# Side-chain changes in a nanobody against a cyanobacterial nucleotidyl transferase domain

The target is a polymerase nucleotidyl transferase domain-containing protein from Cyanophyceae.

Target sequence: MLNQPISTVLTQVQQKLKQLYGEQLEKLILYGSQARGTAQPDSDIDILIVLKDVFNYSQESEKISQLIADLCLEYNVLISCAFANSEQLENYDSGFFGNVRKDGLVI

Starting nanobody, numbered sequentially along the chain: QLQLVESGGGLVQAGGSLRLSCTASGSISIAGWFRQGPGKEREFVAVINRSGSSPFYVDSVKGRFTISRDNAKNTLYLQMNSLKSEDTAVYYCAARSDSDDPTRYWGKGTRVTVSS

In silico complex, binder last:
């Protein structure tokens, strides 16, 4: 059994993304089944990366892809990332952002 | 300890398709595909969880590539459609063993060449 505690994985994600984004990083939010407490042993770790300013989703996704893949293999878990800025998180009327505001945990 | 062997690479025209396979000598947990293009560093392509229910892709291949697995055969797949010249690379599979072994295992790679 190669599972790691979720807290260890989240600490590493936080450290690596803070190093990569610096002041551009507003916050990180755990969402999905891990945040709701309904995760199964093979459940993803779902992270919302909140950036301070406007961003290009494809560029940011590409920028983190190698880092996230390396963490997935290191900790034997799938880590799925999404992006938003503070305006989208606070103001967009969507099912996704509504659920994140309801169930998300700032990490 | 765990051996990974890729196959299915070859020469293909732009717009074409290839399916890569990676056969493991034992059960594998999280697994994925990486590639190294000419003069470039190795880059991530796709990763999939143990059950095969959740894939993650680099943005440049989304909608064109599909990662999947057959755990009964200890085999990982990459279906590559709508191939572009920039997909030319040696493709490597990487995996964790389905055990307490923390080692990341790598295959030897299979070459994919996309001609224009």
């Amino acid at each position: 059994m190669l599972n790691q505690p979720i807290s260890t994985v989240l600490t590493q994600v936080q450290q690596k993304l803070k190093q990569l984004y610096g002041e551009q990083l507003e916050k990180l939010i755990l969402y999905g089944s891990q945040a709701r407490g309904t995760a199964q042993p093979d459940s993803d770790i779902d992270i919302l990366i909140v950036l301070k300013d406007v961003f290009n989703y494809s560029q940011e996704s590409e920028k983190i892809s190698q880092l996230i893949a390396d963490l997935c293999l290191e900790y034997n878990v799938l880590i799925s990332c999404a992006f938003a800025n503070s305006e989208q998180l606070e103001n967009y009327d969507s099912g996704f952002f509504g659920n994140v505001r309801k169930d998300g945990l700032v990490i | 300890q765990l051996q990974l062997v890729e196959s299915g690479g070859g020469l293909v025209q732009a717009g074409g398709s290839l399916r890569l396979s990676c056969t493991a000598s034992g059960s594998i947990s999280i697994a994925g595909w990486f590639r190294q293009g000419p003069g470039k560093e190795r880059e991530f392509v796709a990763v999939i969880n143990r059950s095969g229910s959740s894939p993650f892709y680099v943005d440049s291949v989304k909608g064109r590539f599909t990662i999947s697995r057959d755990n009964a055969k200890n085999t990982l797949y990459l279906q590559m459609n709508s191939l572009k010249s920039e997909d030319t690379a040696v493709y490597y599979c990487a995996a964790r063993s389905d055990s307490d072994d923390p080692t990341r295992y790598w295959g030897k790679g299979t070459r994919v060449t996309v001609s224009s």

All structures and all shifts in binding described here are computational predictions, and none has been checked by measurement.

## The target's N-terminus and loops

The first variant, D100V in the binder's CDR3 loop, ranks lower than the starting design. D100 only grazes target M1 and L2, yet with valine the complex cannot be modelled reliably. Such faint contacts do not explain the loss, although an exposed loop may prefer a charged side chain to a hydrophobic one.

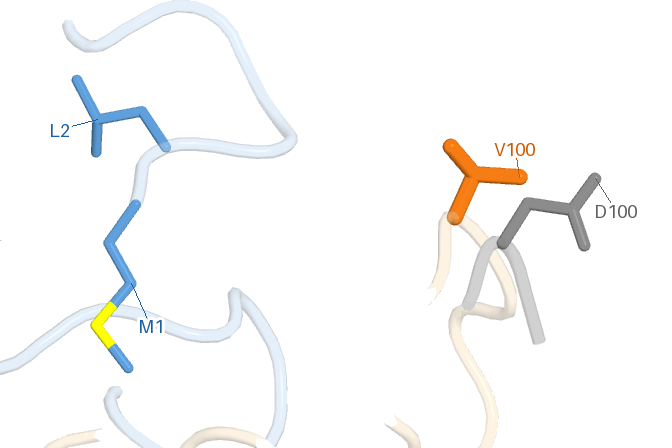
D100V beside target M1 and L2, with the old side chain gray, the new one orange and target residues blue. Dashes in these pictures mark polar contacts in a single prediction; the discussion ignores those that don't recur across predictions.

N49A, in the binder's CDR2, scores far below the start. The asparagine amide hydrogen-bonds to target D42, which a methyl group cannot do. The variant has no dependable binding position, suggesting that this polar contact helps to locate the binder.

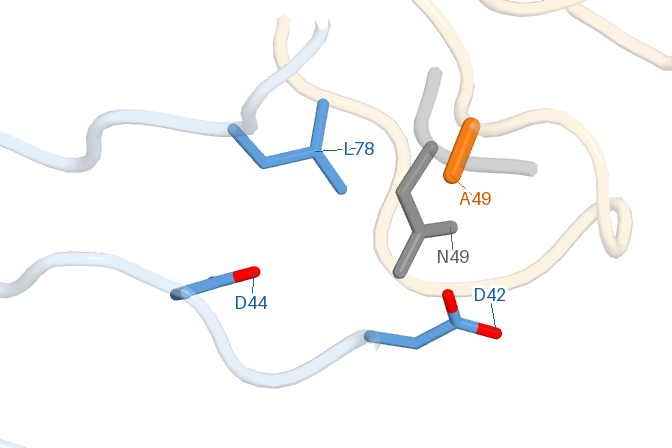
N49A with target D42, D44 and L78.

R96K, in CDR3, is a much poorer predicted binder than the start. R96 donates hydrogen bonds to the backbone of target L73 and E74, near a helix end, and rests against L73 and N76. Lysine retains the charge but yields no convincing complex, so positive charge alone appears insufficient.

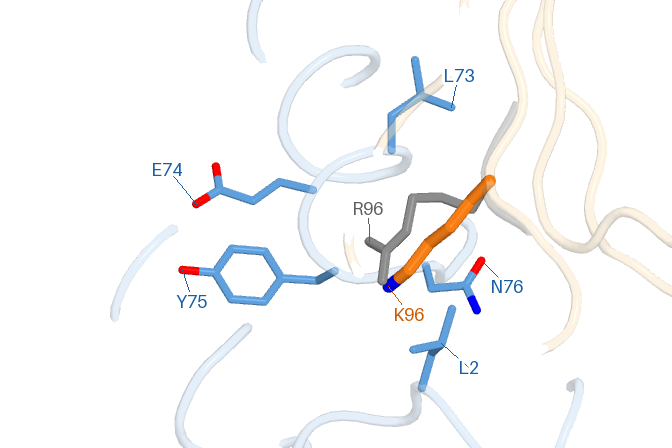
R96K laid onto the earlier design's pose, with target L2 and L73 through N76.

With I30F in CDR1, the design ranks far lower than the start. I30 nestles among target C72, L73, N76, V77 and L78, and its backbone hydrogen-bonds to N76. The variant cannot be placed with confidence, plausibly because a rigid aromatic ring is too large for this niche.

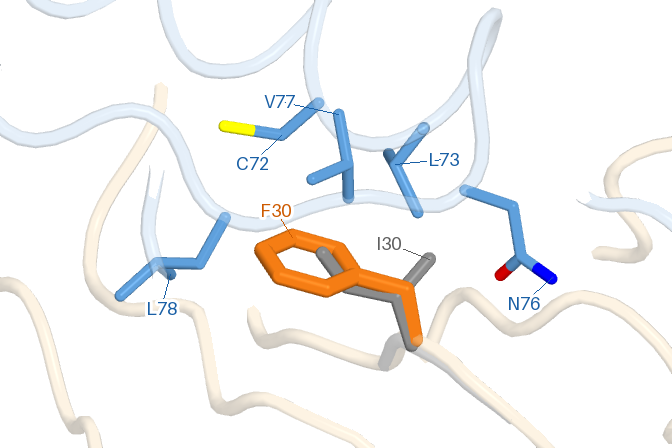
I30F superimposed on the earlier pose, among target C72, L73, N76, V77 and L78.

The CDR3 change S99F scores far below the start. Serine lightly brushes target M1 and L2, whereas phenylalanine leaves the docking uncertain. Little direct contact is at stake, so the cost may come from accommodating a bulky ring in the loop.

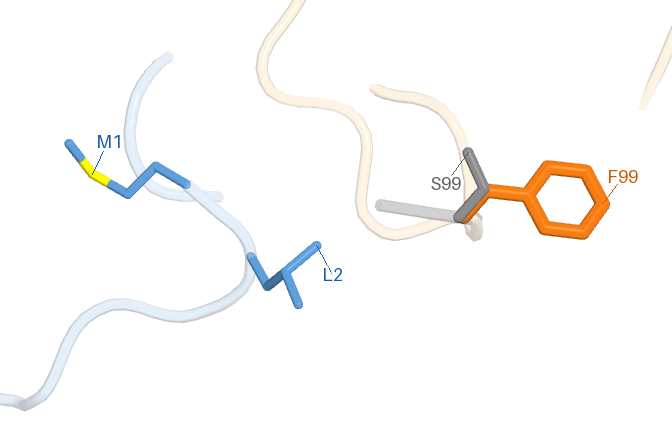
S99F near target M1 and L2.

At the next binder position, D100F gives a much poorer predicted binder than the start. The aspartate's marginal contact with target M1 and L2 gives way to an unresolved complex. As with valine, a hydrophobic replacement seems ill suited to this edge of the interface.

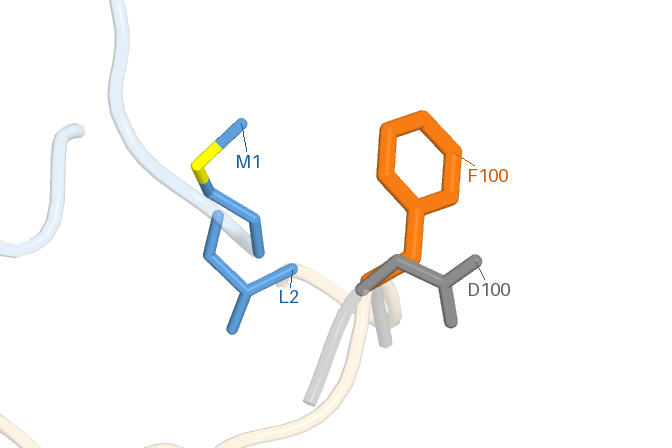
D100F overlaid on the earlier pose, beside target M1 and L2.

I30V ranks higher than the start and becomes the running best. Valine, one carbon smaller, keeps the packing against target C72, L73, N76 and V77 and the backbone bond to N76, but no longer reaches L78. Elsewhere, binder N49 gains a hydrogen bond to the backbone of target D42, while binder V58 loses contact with target S65. Taken with I30F, this suggests that a compact side chain lets the binder seat more comfortably.

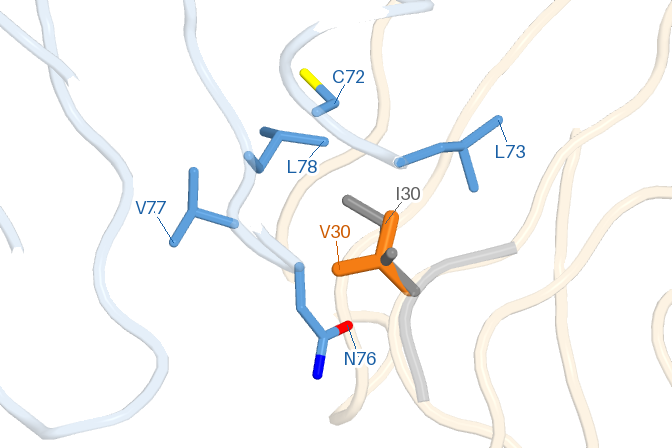
I30V among target C72, L73, N76, V77 and L78.

## The target's acidic loop and helix end

S54A, in CDR2, scores far below the running best, which now carries I30V. The serine hydrogen-bonds to target D44, and without its hydroxyl no reliable arrangement emerges. Because alanine is otherwise so similar, the lost bond is a likely cause.

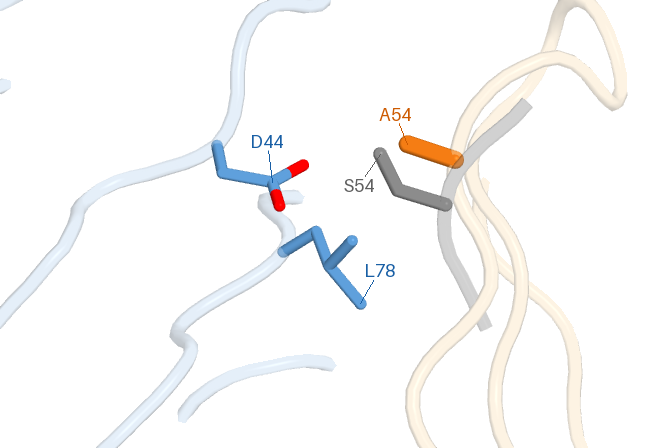
S54A with target D44 and L78.

N49R is a far poorer predicted binder than the running best. N49 now lies against target D42 and bonds to both its side chain and its backbone. Arginine would complement the acid's charge, but the complex is poorly defined, perhaps because the side chain is too long for so close an approach.

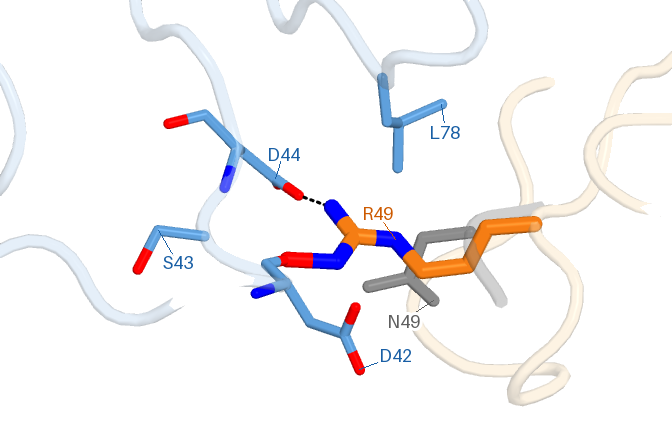
N49R beside target D42, S43, D44 and L78.

N49Q ranks far lower than the running best. Glutamine retains the amide that bonds to target D42, one methylene farther out, yet gives no trustworthy placement. Together, the alanine, arginine and glutamine variants imply that this position needs both asparagine's polar group and its short reach.

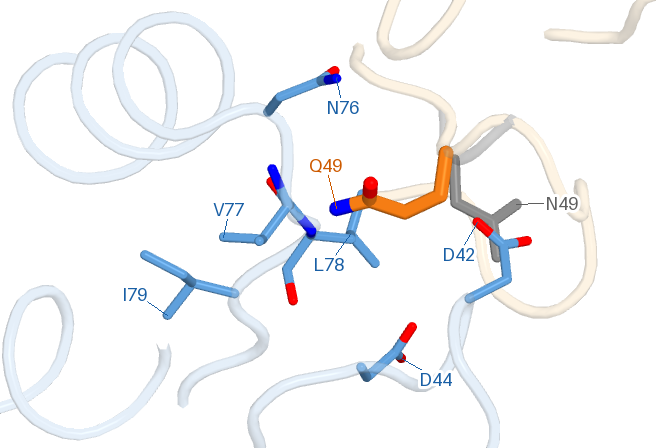
N49Q laid onto the earlier pose, with target D42, D44 and N76 through I79.

At the base of CDR3, A95L scores far below the running best. Alanine only just meets target L73, and leucine, rather than extending that contact, leaves the binding mode undetermined. Crowding is possible, but the contacts do not establish it.

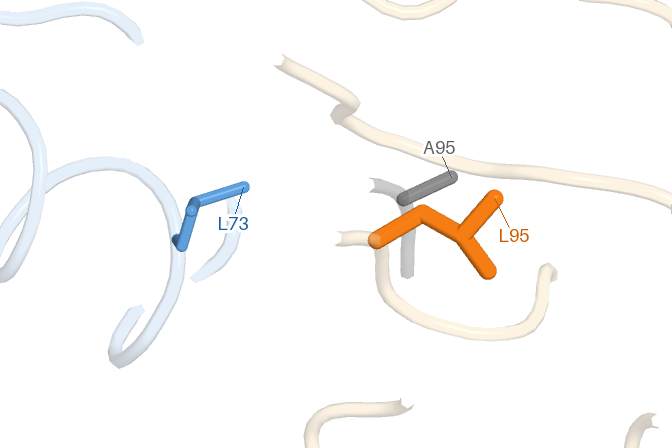
A95L next to target L73.

R96L ranks about level with the running best and is not carried forward. Leucine gives up the hydrogen bonds to the backbone of target L73 and E74 but still packs against L73 and N76. Packing may therefore matter more here than charge. Lysine might supply it less well, although R96K was made before I30V and the comparison is indirect.

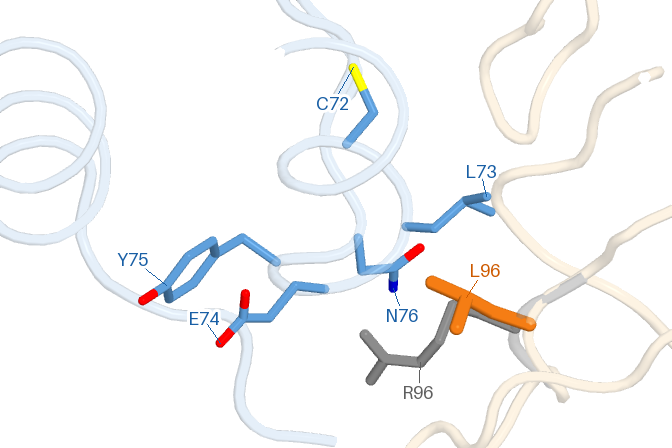
R96L with target C72 through N76.

S54P makes a much poorer predicted binder than the running best. Proline removes the hydroxyl that bonds to target D44 and also constrains the backbone, and the model finds no clear docking. The result agrees with S54A in pointing to the hydroxyl's importance.

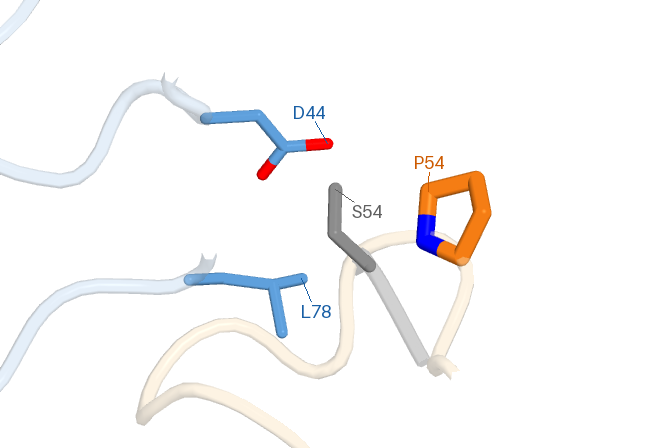
S54P with target D44 and L78.

## The surface around target L78, N76 and D42

P55A, just after binder S54, scores far above the running best and is carried forward with I30V. Proline has no consistent target contact, and alanine merely skims target L78. The larger differences lie nearby: binder V30, V47 and N49 all gain packing against L78, while binder F56 leaves target I68. Releasing the proline's constraint may allow the surrounding residues to close around L78, making the benefit mostly indirect.

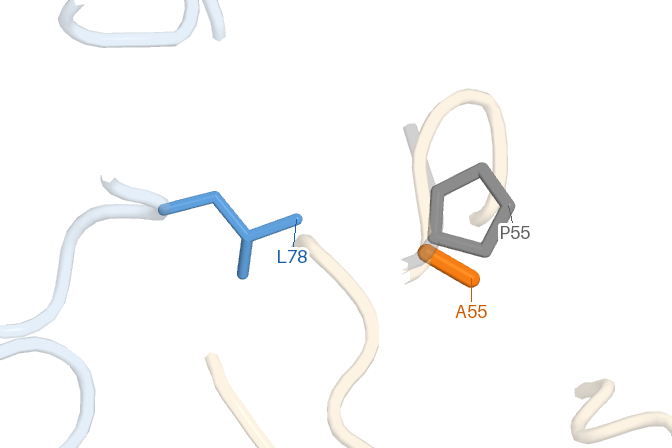
P55A beside target L78.

S29N/S99N, changing CDR1 and CDR3 together, ranks higher than the running best, and both changes are kept. At binder position 29, a hydrogen bond to target N76 is replaced by packing against the same residue. Binder S99 by this stage shares a backbone-to-backbone hydrogen bond with target M1, whereas N99 has no persistent target contact. Binder V30 also gains packing against target L73 relative to the preceding design. Closer CDR1 packing could explain the result, but neither change is tested alone, so neither can take the credit.

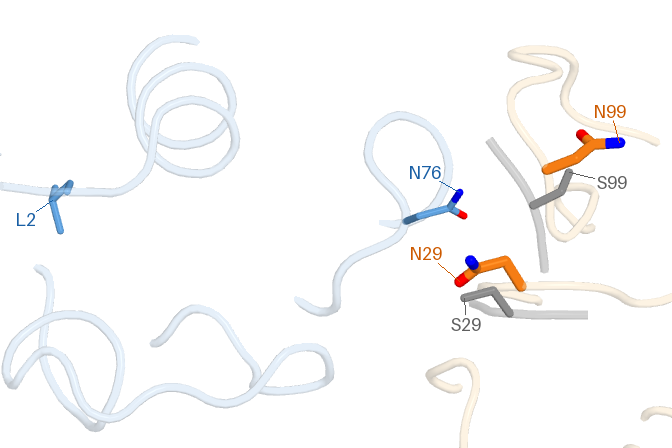
S29N/S99N with target L2 and N76.

S51N, in CDR2, scores about the same as the running best and is not retained. S51 hydrogen-bonds to target D42 through both backbone and side chain, while asparagine simply rests against it. Binder N49 also loses a hydrogen bond and its packing with D42. The contacts do not explain why these losses cost so little.

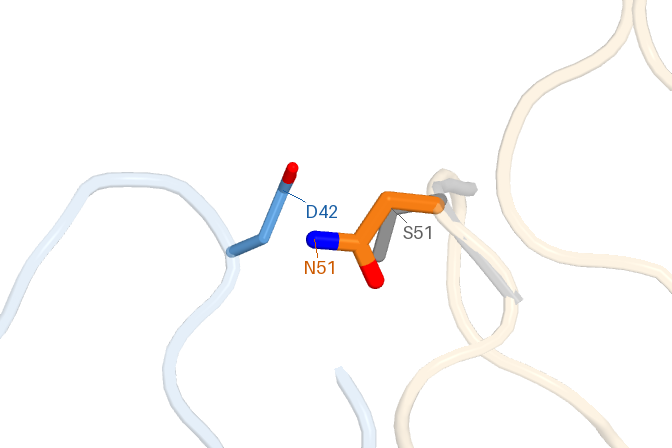
S51N beside target D42.

## The interface as a whole

The best design overall is S29N/I30V/P55A/S99N, a far better predicted binder than the start, with a confidently modelled interface.

Final sequence: QLQLVESGGGLVQAGGSLRLSCTASGSINVAGWFRQGPGKEREFVAVINRSGSSAFYVDSVKGRFTISRDNAKNTLYLQMNSLKSEDTAVYYCAARSDNDDPTRYWGKGTRVTVSS

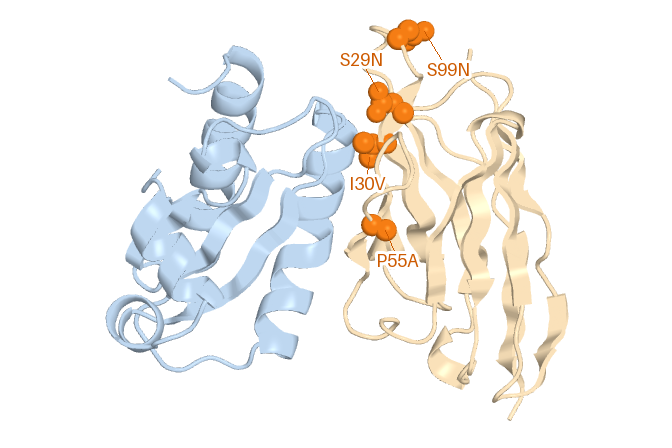
The final complex, with the target pale blue, the binder pale orange and side chains that differ from the start shown as orange spheres.

The predictions favor a binder that combines compact hydrophobic packing with short polar contacts. Binder position 30 suits a small branched side chain, valine, against target C72, L73 and N76 through L78. The target's acidic loop is best met by asparagine at binder position 49, facing D42, and serine at 54, facing D44. Position 51 accepts serine or asparagine. Alanine is preferred to proline at 55, apparently helping its neighbors gather around target L78, and position 96 takes arginine or leucine against target L73 and N76. The asparagines at 29 and 99 are supported only as a pair.

Other modelled contacts come from positions that were never varied. Binder F34 covers target L73, F44 lies on the target helix at S65, Q66 and A69, and F56 meets target L78 through S80. Binder D59 hydrogen-bonds to target S58, and binder R104 forms a salt bridge with target D70.

The predictions disfavor added bulk at binder positions 30 and 95, a shorter or longer side chain at 49, loss of the hydroxyl at 54 and lysine at 96. They also weigh against hydrophobic replacements at 99 and 100, even though these positions make little contact with the target.